A leucine sat exposed on a helix of a tail fiber assembly protein from Pseudomonadota, with an arginine beside it and two valines, a threonine and an aspartate along the preceding turns. That strip was the site for an 83-residue minibinder. Every structure and outcome here was predicted by computer, and none was measured.

The target sequence: MPDDFDGEPGKARYDGSQWVPYADLGAAKANNQATRDTLLVVAALRIAPLQDASDLGTATDADVATLKAWKQYRVAVSRVDLSSTDIMWPIPPA

The starting binder: MSEETREFMREVERIERMFREVKGGDYSEVFRAILEAAKKFLSRRNYEMMASVVEKYRNSPAAGKIASAFIENLADMAREMAQ

Backbone model:
């Protein structure tokens, strides 16, 4: 237990690699939520026109493949465990 | 490539330089530039969705990650318009 946590046991927890204070864990979770919200917006921006093309029957084969990839990405992002200390964010489609 | 697409690419490149030069974790000018580009080159709905995230999180310790993600997406969109 690092001495700089006010000297009180229980003010920190182990994240699998290092001791972190509880306040830092709360900030990490809030940061992770901000990141997830941002990536969900990015996915929404990319999906909307492709979904419109699909609905109108004018989507190309490339549009369909790209739409599927962005939807898979959005699902993966939505399922990220925000309380995890070592998040591997999904990689957006190319 | 259209002049509008060329302008979008130049603006994204300018924002990327601004992002690299941020000091002290203050991304305010980067977010302003991101939203100006979104307002000018993207749909109103796209601009509004990005603006809502910026409004909610611009003072977050995650601000750098947020800016980076938006810049990367703008860059990708600009390149796609150029092709």

The binder laid its third and fourth helices along the strip, from target Asn31 to Leu45 and Arg46. Each trial made one edit to the baseline, meaning the best design up to that point.

The first trial changed binder Ser60 to Trp. The serine sat in the loop between those helices and hydrogen-bonded to target Asn31. Following the edit, predicted binding was sharply reduced. The binder no longer settled into a reliable pose, perhaps because the rigid indole was too bulky for this turn.

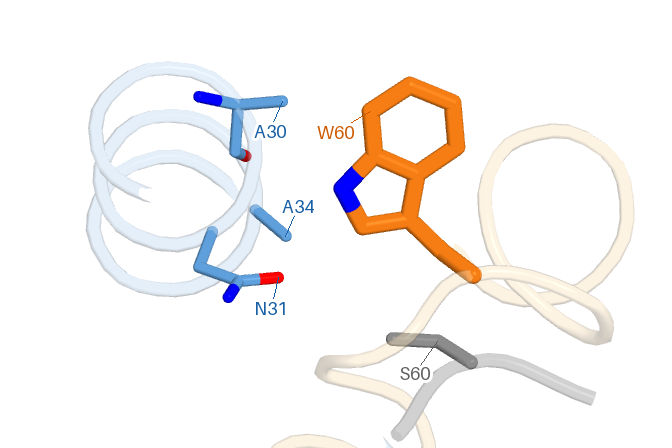
Ser60 to Trp near target Ala30, Asn31 and Ala34, with the old side chain in gray, the new one in orange and target residues in blue. These views use one predicted model apiece and draw its polar contacts as dashes; some don't hold up in repeat predictions, and the text doesn't count them.

Next came binder Tyr57 to Gln, in the third helix. The tyrosine rested against target Ala34 and Asp37 and hydrogen-bonded to the aspartate. The predicted consequence for complex formation was a large loss. No dependable pose emerged. Glutamine can donate a hydrogen bond, but it probably could not replace the ring's broad surface and reach.

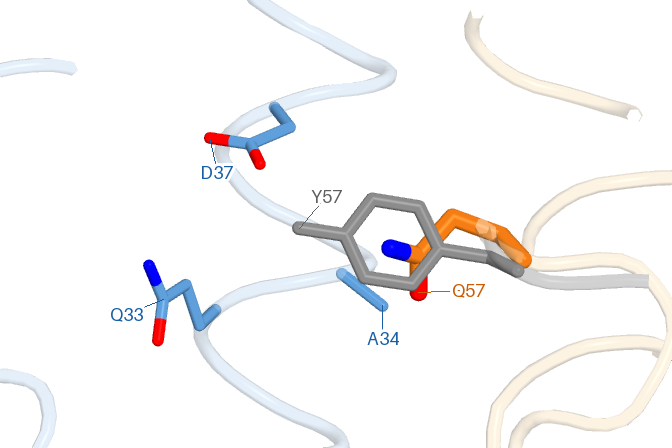
Tyr57 to Gln, laid onto the earlier design's pose, with target Gln33, Ala34 and Asp37.

In the fourth helix, binder Glu80 to Met replaced a residue that formed a salt bridge with target Arg46. After this edit, the binder showed a loss in predicted affinity. Methionine only grazed the arginine, and binder Asn73 and Met77 lost their contacts with it, while binder Met49 came off target Ala44. The negative charge may have held the arginine where its other partners could reach it.

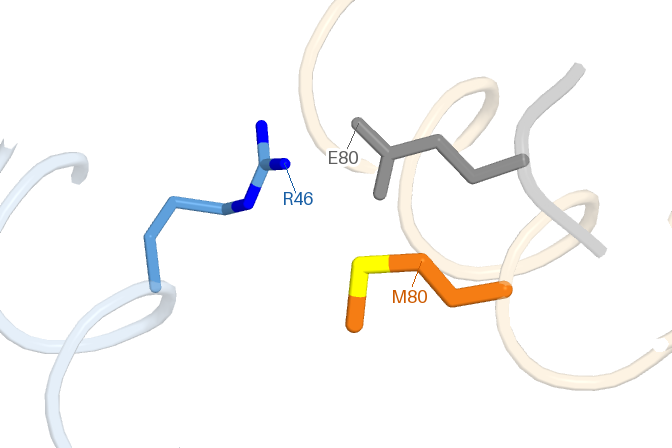
Glu80 to Met beside target Arg46.

Binder Tyr57 to Asn again removed the ring that lay on target Ala34 and Asp37. The edit was computed to be strongly affinity-reducing. There was no trustworthy pose to inspect, but asparagine is even shorter than glutamine and presumably left the same gap.

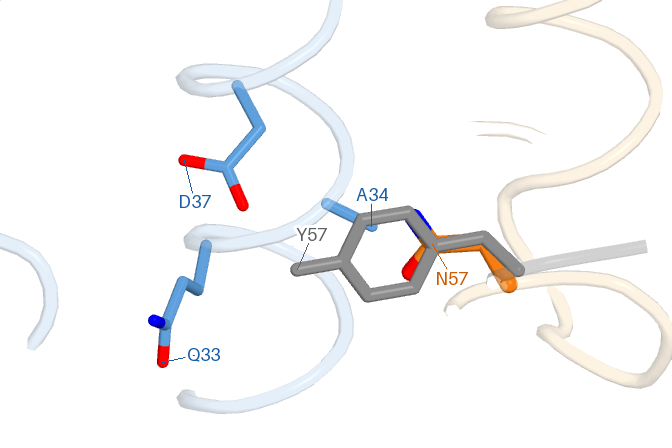
Tyr57 to Asn with target Gln33, Ala34 and Asp37.

Binder Asn46 to Gln lengthened a side chain early in the third helix that leaned on target Leu45. Following this edit, predicted binding was greatly enhanced, and the variant became the baseline. Glutamine kept the contact with the leucine and added a hydrogen bond to its backbone. One extra methylene apparently brought the amide within reach, a reminder that even a hydrophobic residue offers polar partners in its main chain.

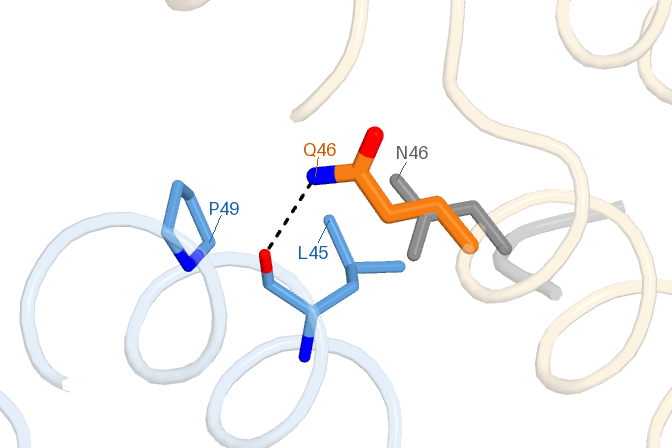
Asn46 to Gln with target Leu45 and Pro49.

Binder Val53 to Gln put an amide midway along the third helix, where valine nestled against target Thr38 and Val41. Modelled complex formation hardly differed, so valine stayed. Glutamine kept both contacts, reached target Asp37 and hydrogen-bonded to Thr38, while binder Arg45 met target Ala48. The new bond may only have repaid the cost of taking an amide out of water.

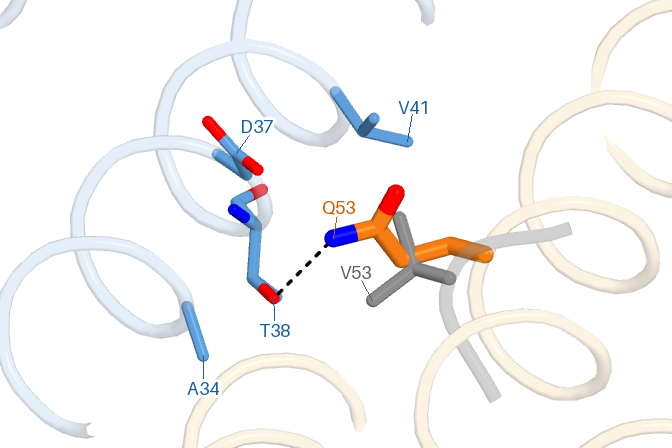
Val53 to Gln among target Ala34, Asp37, Thr38 and Val41.

Binder Gln46 to Tyr exchanged the amide bonded to the backbone of target Leu45 for an aromatic ring. Afterward, the binder showed a large loss in predicted affinity relative to the baseline. Tyrosine still touched the leucine, but the backbone bond was gone, as were the contact of binder Met49 with target Ala44 and the bond from binder Asn73 to target Arg46. All three residues tried here touched Leu45, so glutamine's advantage probably lay in its hydrogen bond.

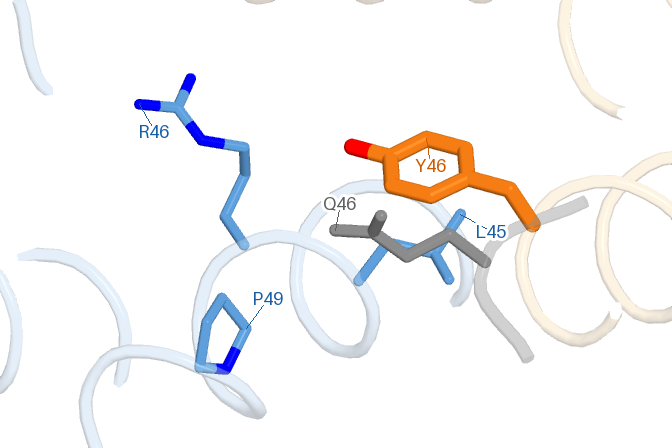
Gln46 to Tyr with target Leu45, Arg46 and Pro49.

Binder Ile66 to Thr made a fourth-helix residue that rested on target Thr38 smaller and more polar. The edit was predicted to be roughly affinity-neutral and was not kept. The new threonine both touched and hydrogen-bonded to Thr38, and binder Lys65 and Ala69 met target Asn31 and Thr38, respectively. These additions may have balanced the lost hydrophobic surface.

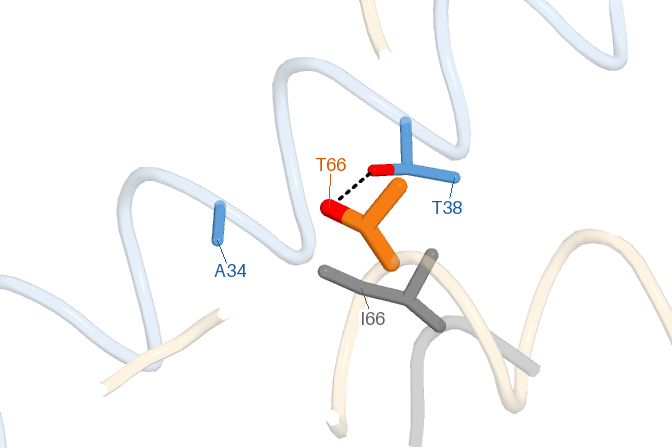
Ile66 to Thr beside target Ala34 and Thr38.

Binder Val53 to Trp placed a large ring system where valine met target Thr38 and Val41. Following the edit, computed binding fell steeply. Tryptophan lay against target Asp37 and Val41, and although some contacts formed elsewhere, binder Phe70 lost target Thr38 and Val42, and binder Ala62 lost target Asn31. The indole seemed to have shifted the neighboring fourth helix out of its close fit.

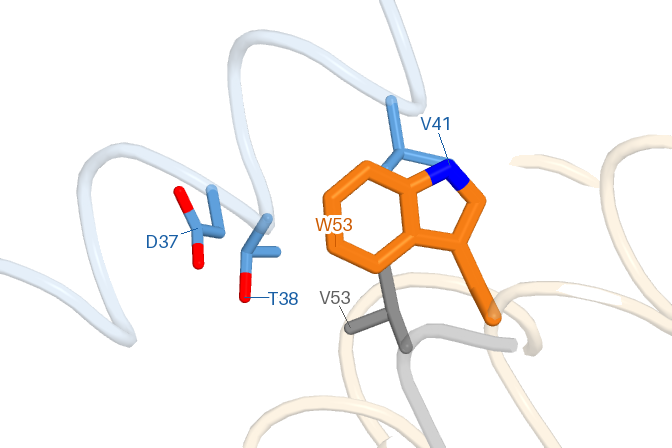
Val53 to Trp with target Asp37, Thr38 and Val41.

Binder Glu16 to Arg reversed a charge on the first helix, at a position with no lasting target contact. It made no real difference to predicted complex formation, and the baseline stood. Arginine found no steady partner on the target either, presumably being too far away.

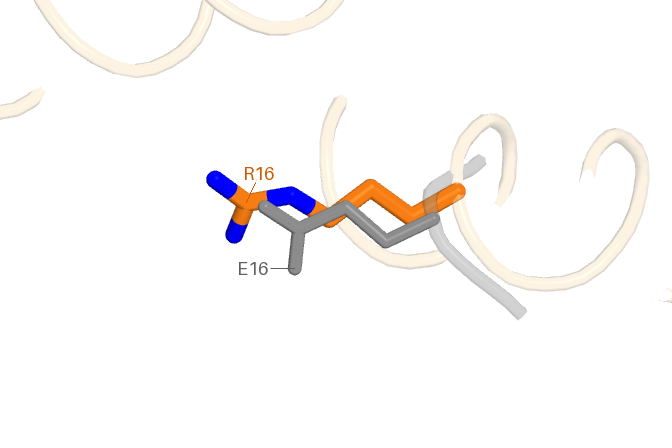
Glu16 to Arg, with no target residue near enough to draw.

Binder Met77 to Asn shortened a fourth-helix side chain that lay against target Arg46. After the edit, expected affinity was far below the baseline's. Asparagine made no stable target contact. Binder Asp76 gained a salt bridge to Arg46 and binder Met49 traded target Ala44 for Val41, but binder Gln46 lost its backbone bond and binder Asn73 left target Val42. Methionine's long nonpolar chain probably helped seat this whole end of the interface.

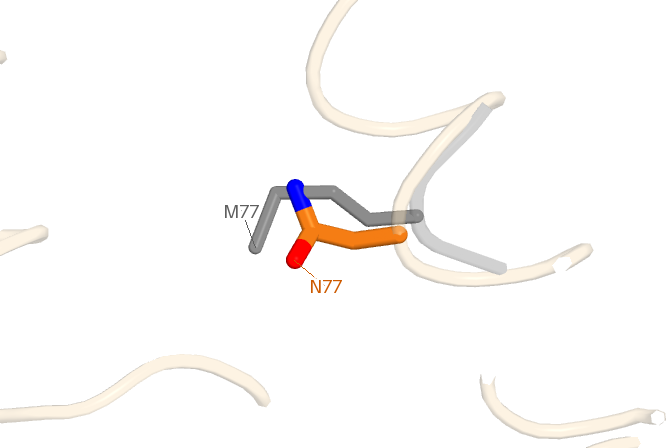
Met77 to Asn, with the old binder laid onto the new pose and no target residue near enough to draw.

Binder Ser60 to Met returned to the loop, where serine in this baseline only brushed target Asn31 and Ala34. The edit came out about affinity-neutral in the prediction and was set aside. Methionine settled against target Ala30 and Asn31, but the salt bridge from binder Lys56 to target Asp37 disappeared, possibly cancelling any benefit. A flexible chain may fit here more easily than tryptophan, though the two were tried on different baselines.

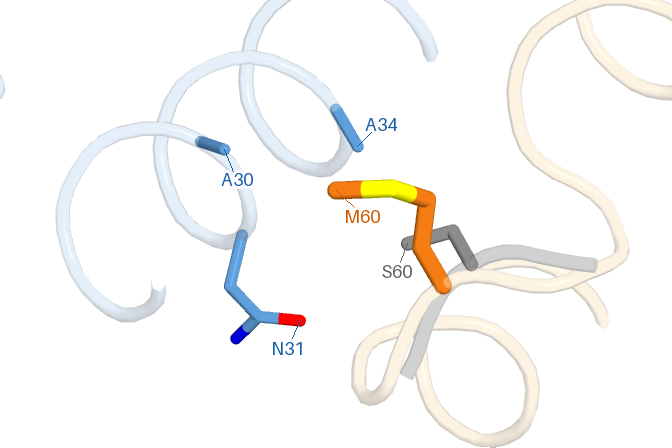
Ser60 to Met near target Ala30, Asn31 and Ala34.

Binder Asn73 to Ser trimmed a fourth-helix residue that touched target Val42 and hydrogen-bonded to Arg46. Following this edit, predicted binding was essentially unaltered, and asparagine remained. Serine only skimmed target Val42, Leu45 and Arg46, while binder Met49 picked up target Val41. The asparagine's bond may have been worth little, given the arginine's other partners.

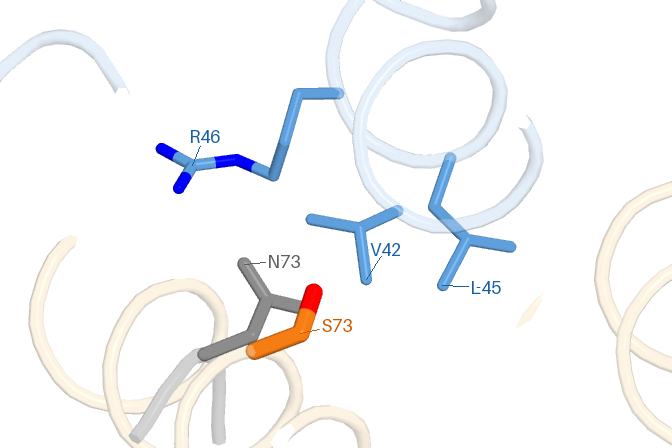
Asn73 to Ser with target Val42, Leu45 and Arg46.

Binder Tyr57 to Arg put a positive charge where the ring covered target Ala34 and bonded to Asp37. The consequence for modelled complex formation was a large loss, with no convincing pose. Arginine could in principle pair with aspartate, so this result, together with the two amides, suggested that the position depended on tyrosine's shape as well as its polarity.

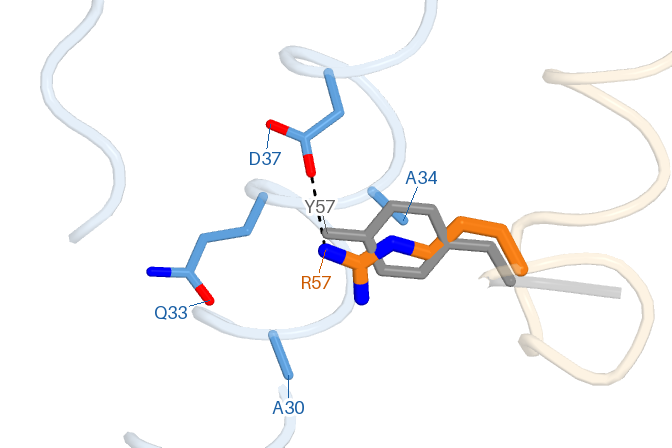
Tyr57 to Arg with target Ala30, Gln33, Ala34 and Asp37.

Binder Ala69 to Ile enlarged a fourth-helix residue that scarcely reached target Thr38, Leu39 and Val42. After the edit, the binder showed a gain in predicted affinity and became the new baseline. Isoleucine pressed against Thr38 and Leu39. Its branched hydrocarbon likely filled space that alanine had left open, shielding more nonpolar surface from water.

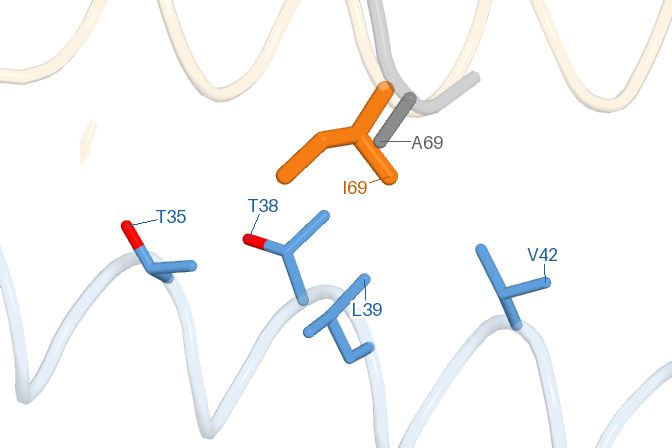
Ala69 to Ile among target Thr35, Thr38, Leu39 and Val42.

Binder Arg45 to Glu reversed the charge of a third-helix residue resting on target Ala48. The edit was computed to be close to affinity-neutral, and arginine stayed. Glutamate made only glancing contact with the alanine, suggesting that this edge of the interface contributed little.

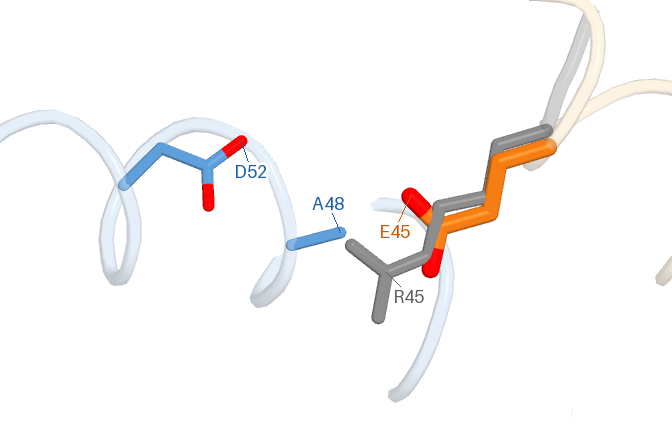
Arg45 to Glu near target Ala48 and Asp52.

Binder Phe19 to Leu swapped hydrophobic residues in the first helix, where phenylalanine had no steady contact with the target. Predicted binding was about the same afterward, so the baseline held. Leucine also stayed clear of the target, and probably served the binder's fold adequately.

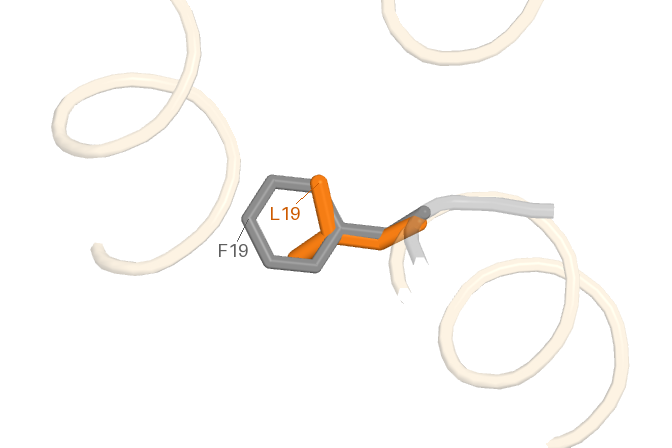
Phe19 to Leu, with no target residue close enough to show.

Binder Asn73 to Ala removed the amide that touched target Val42 and bonded to Arg46. Computed complex formation showed no appreciable difference, and the edit was not adopted. Alanine kept the Val42 contact without the hydrogen bond, supporting the inference from serine that the bond was dispensable.

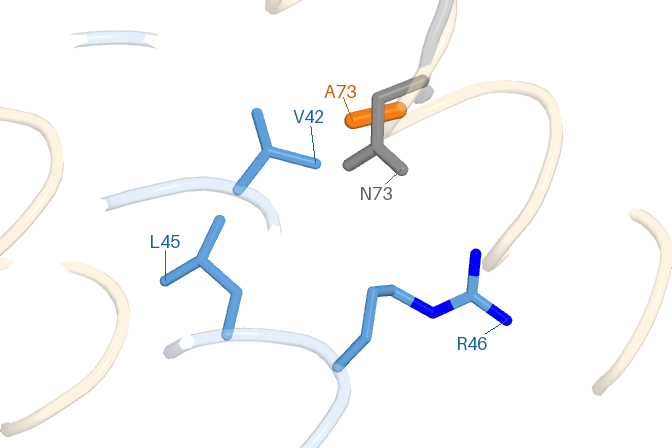
Asn73 to Ala with target Val42, Leu45 and Arg46.

Binder Pro61 to Gly made the loop more flexible at a position that had no persistent target contact in this baseline. After the edit, predicted affinity was on a par with the baseline's, and proline stayed. Glycine just brushed target Asn31, apparently too lightly to matter.

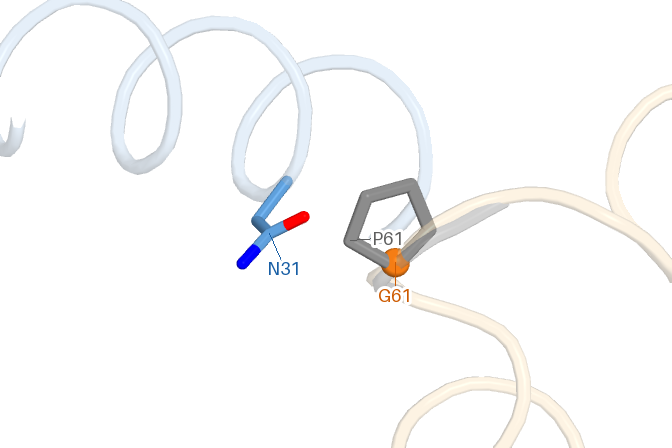
Pro61 to Gly beside target Asn31.

The best design overall carried two edits, Asn46 to Gln and Ala69 to Ile. It was predicted to bind far better than the starting binder, with a confidently modelled interface.

The final sequence: MSEETREFMREVERIERMFREVKGGDYSEVFRAILEAAKKFLSRRQYEMMASVVEKYRNSPAAGKIASIFIENLADMAREMAQ

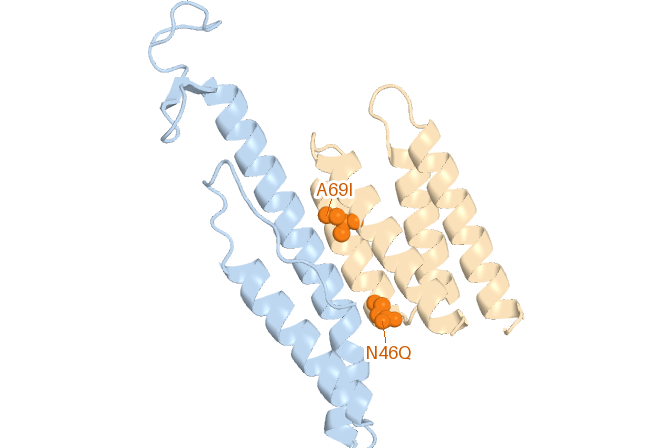
The whole final complex, with the target in pale blue, the binder in pale orange and the changed side chains, Gln46 and Ile69, as orange spheres.

Taken together, the predictions favored a binder that covered the target helix with snug nonpolar side chains and added well-placed polar contacts toward either end. At one end, binder Tyr57 supplied a ring against target Ala34 and a hydrogen bond to Asp37, next to a salt bridge from binder Lys56. At the other, binder Gln46 had the reach to bond to the backbone of target Leu45, while the long nonpolar Met77 and acidic Glu80 of the binder held target Arg46. Between them, the preference was for a modest side chain at binder position 53 and a branched hydrophobic one at 69, facing target Thr38 and Leu39. Binder Met49, Met50 and Phe70 completed the nonpolar face, though no edit tested them.

The predictions argued against tryptophan at binder position 53 or 60, tyrosine at 46, an amide or arginine at 57, a short polar residue at 77 and removal of the charge at 80. Binder positions 16, 19, 45, 61 and 73 tolerated what was tried. Trading nonpolar side chains at 53 or 66 for hydrogen bonds to target Thr38 only broke even. Both predicted gains came from modestly extending a side chain that was already close to the target.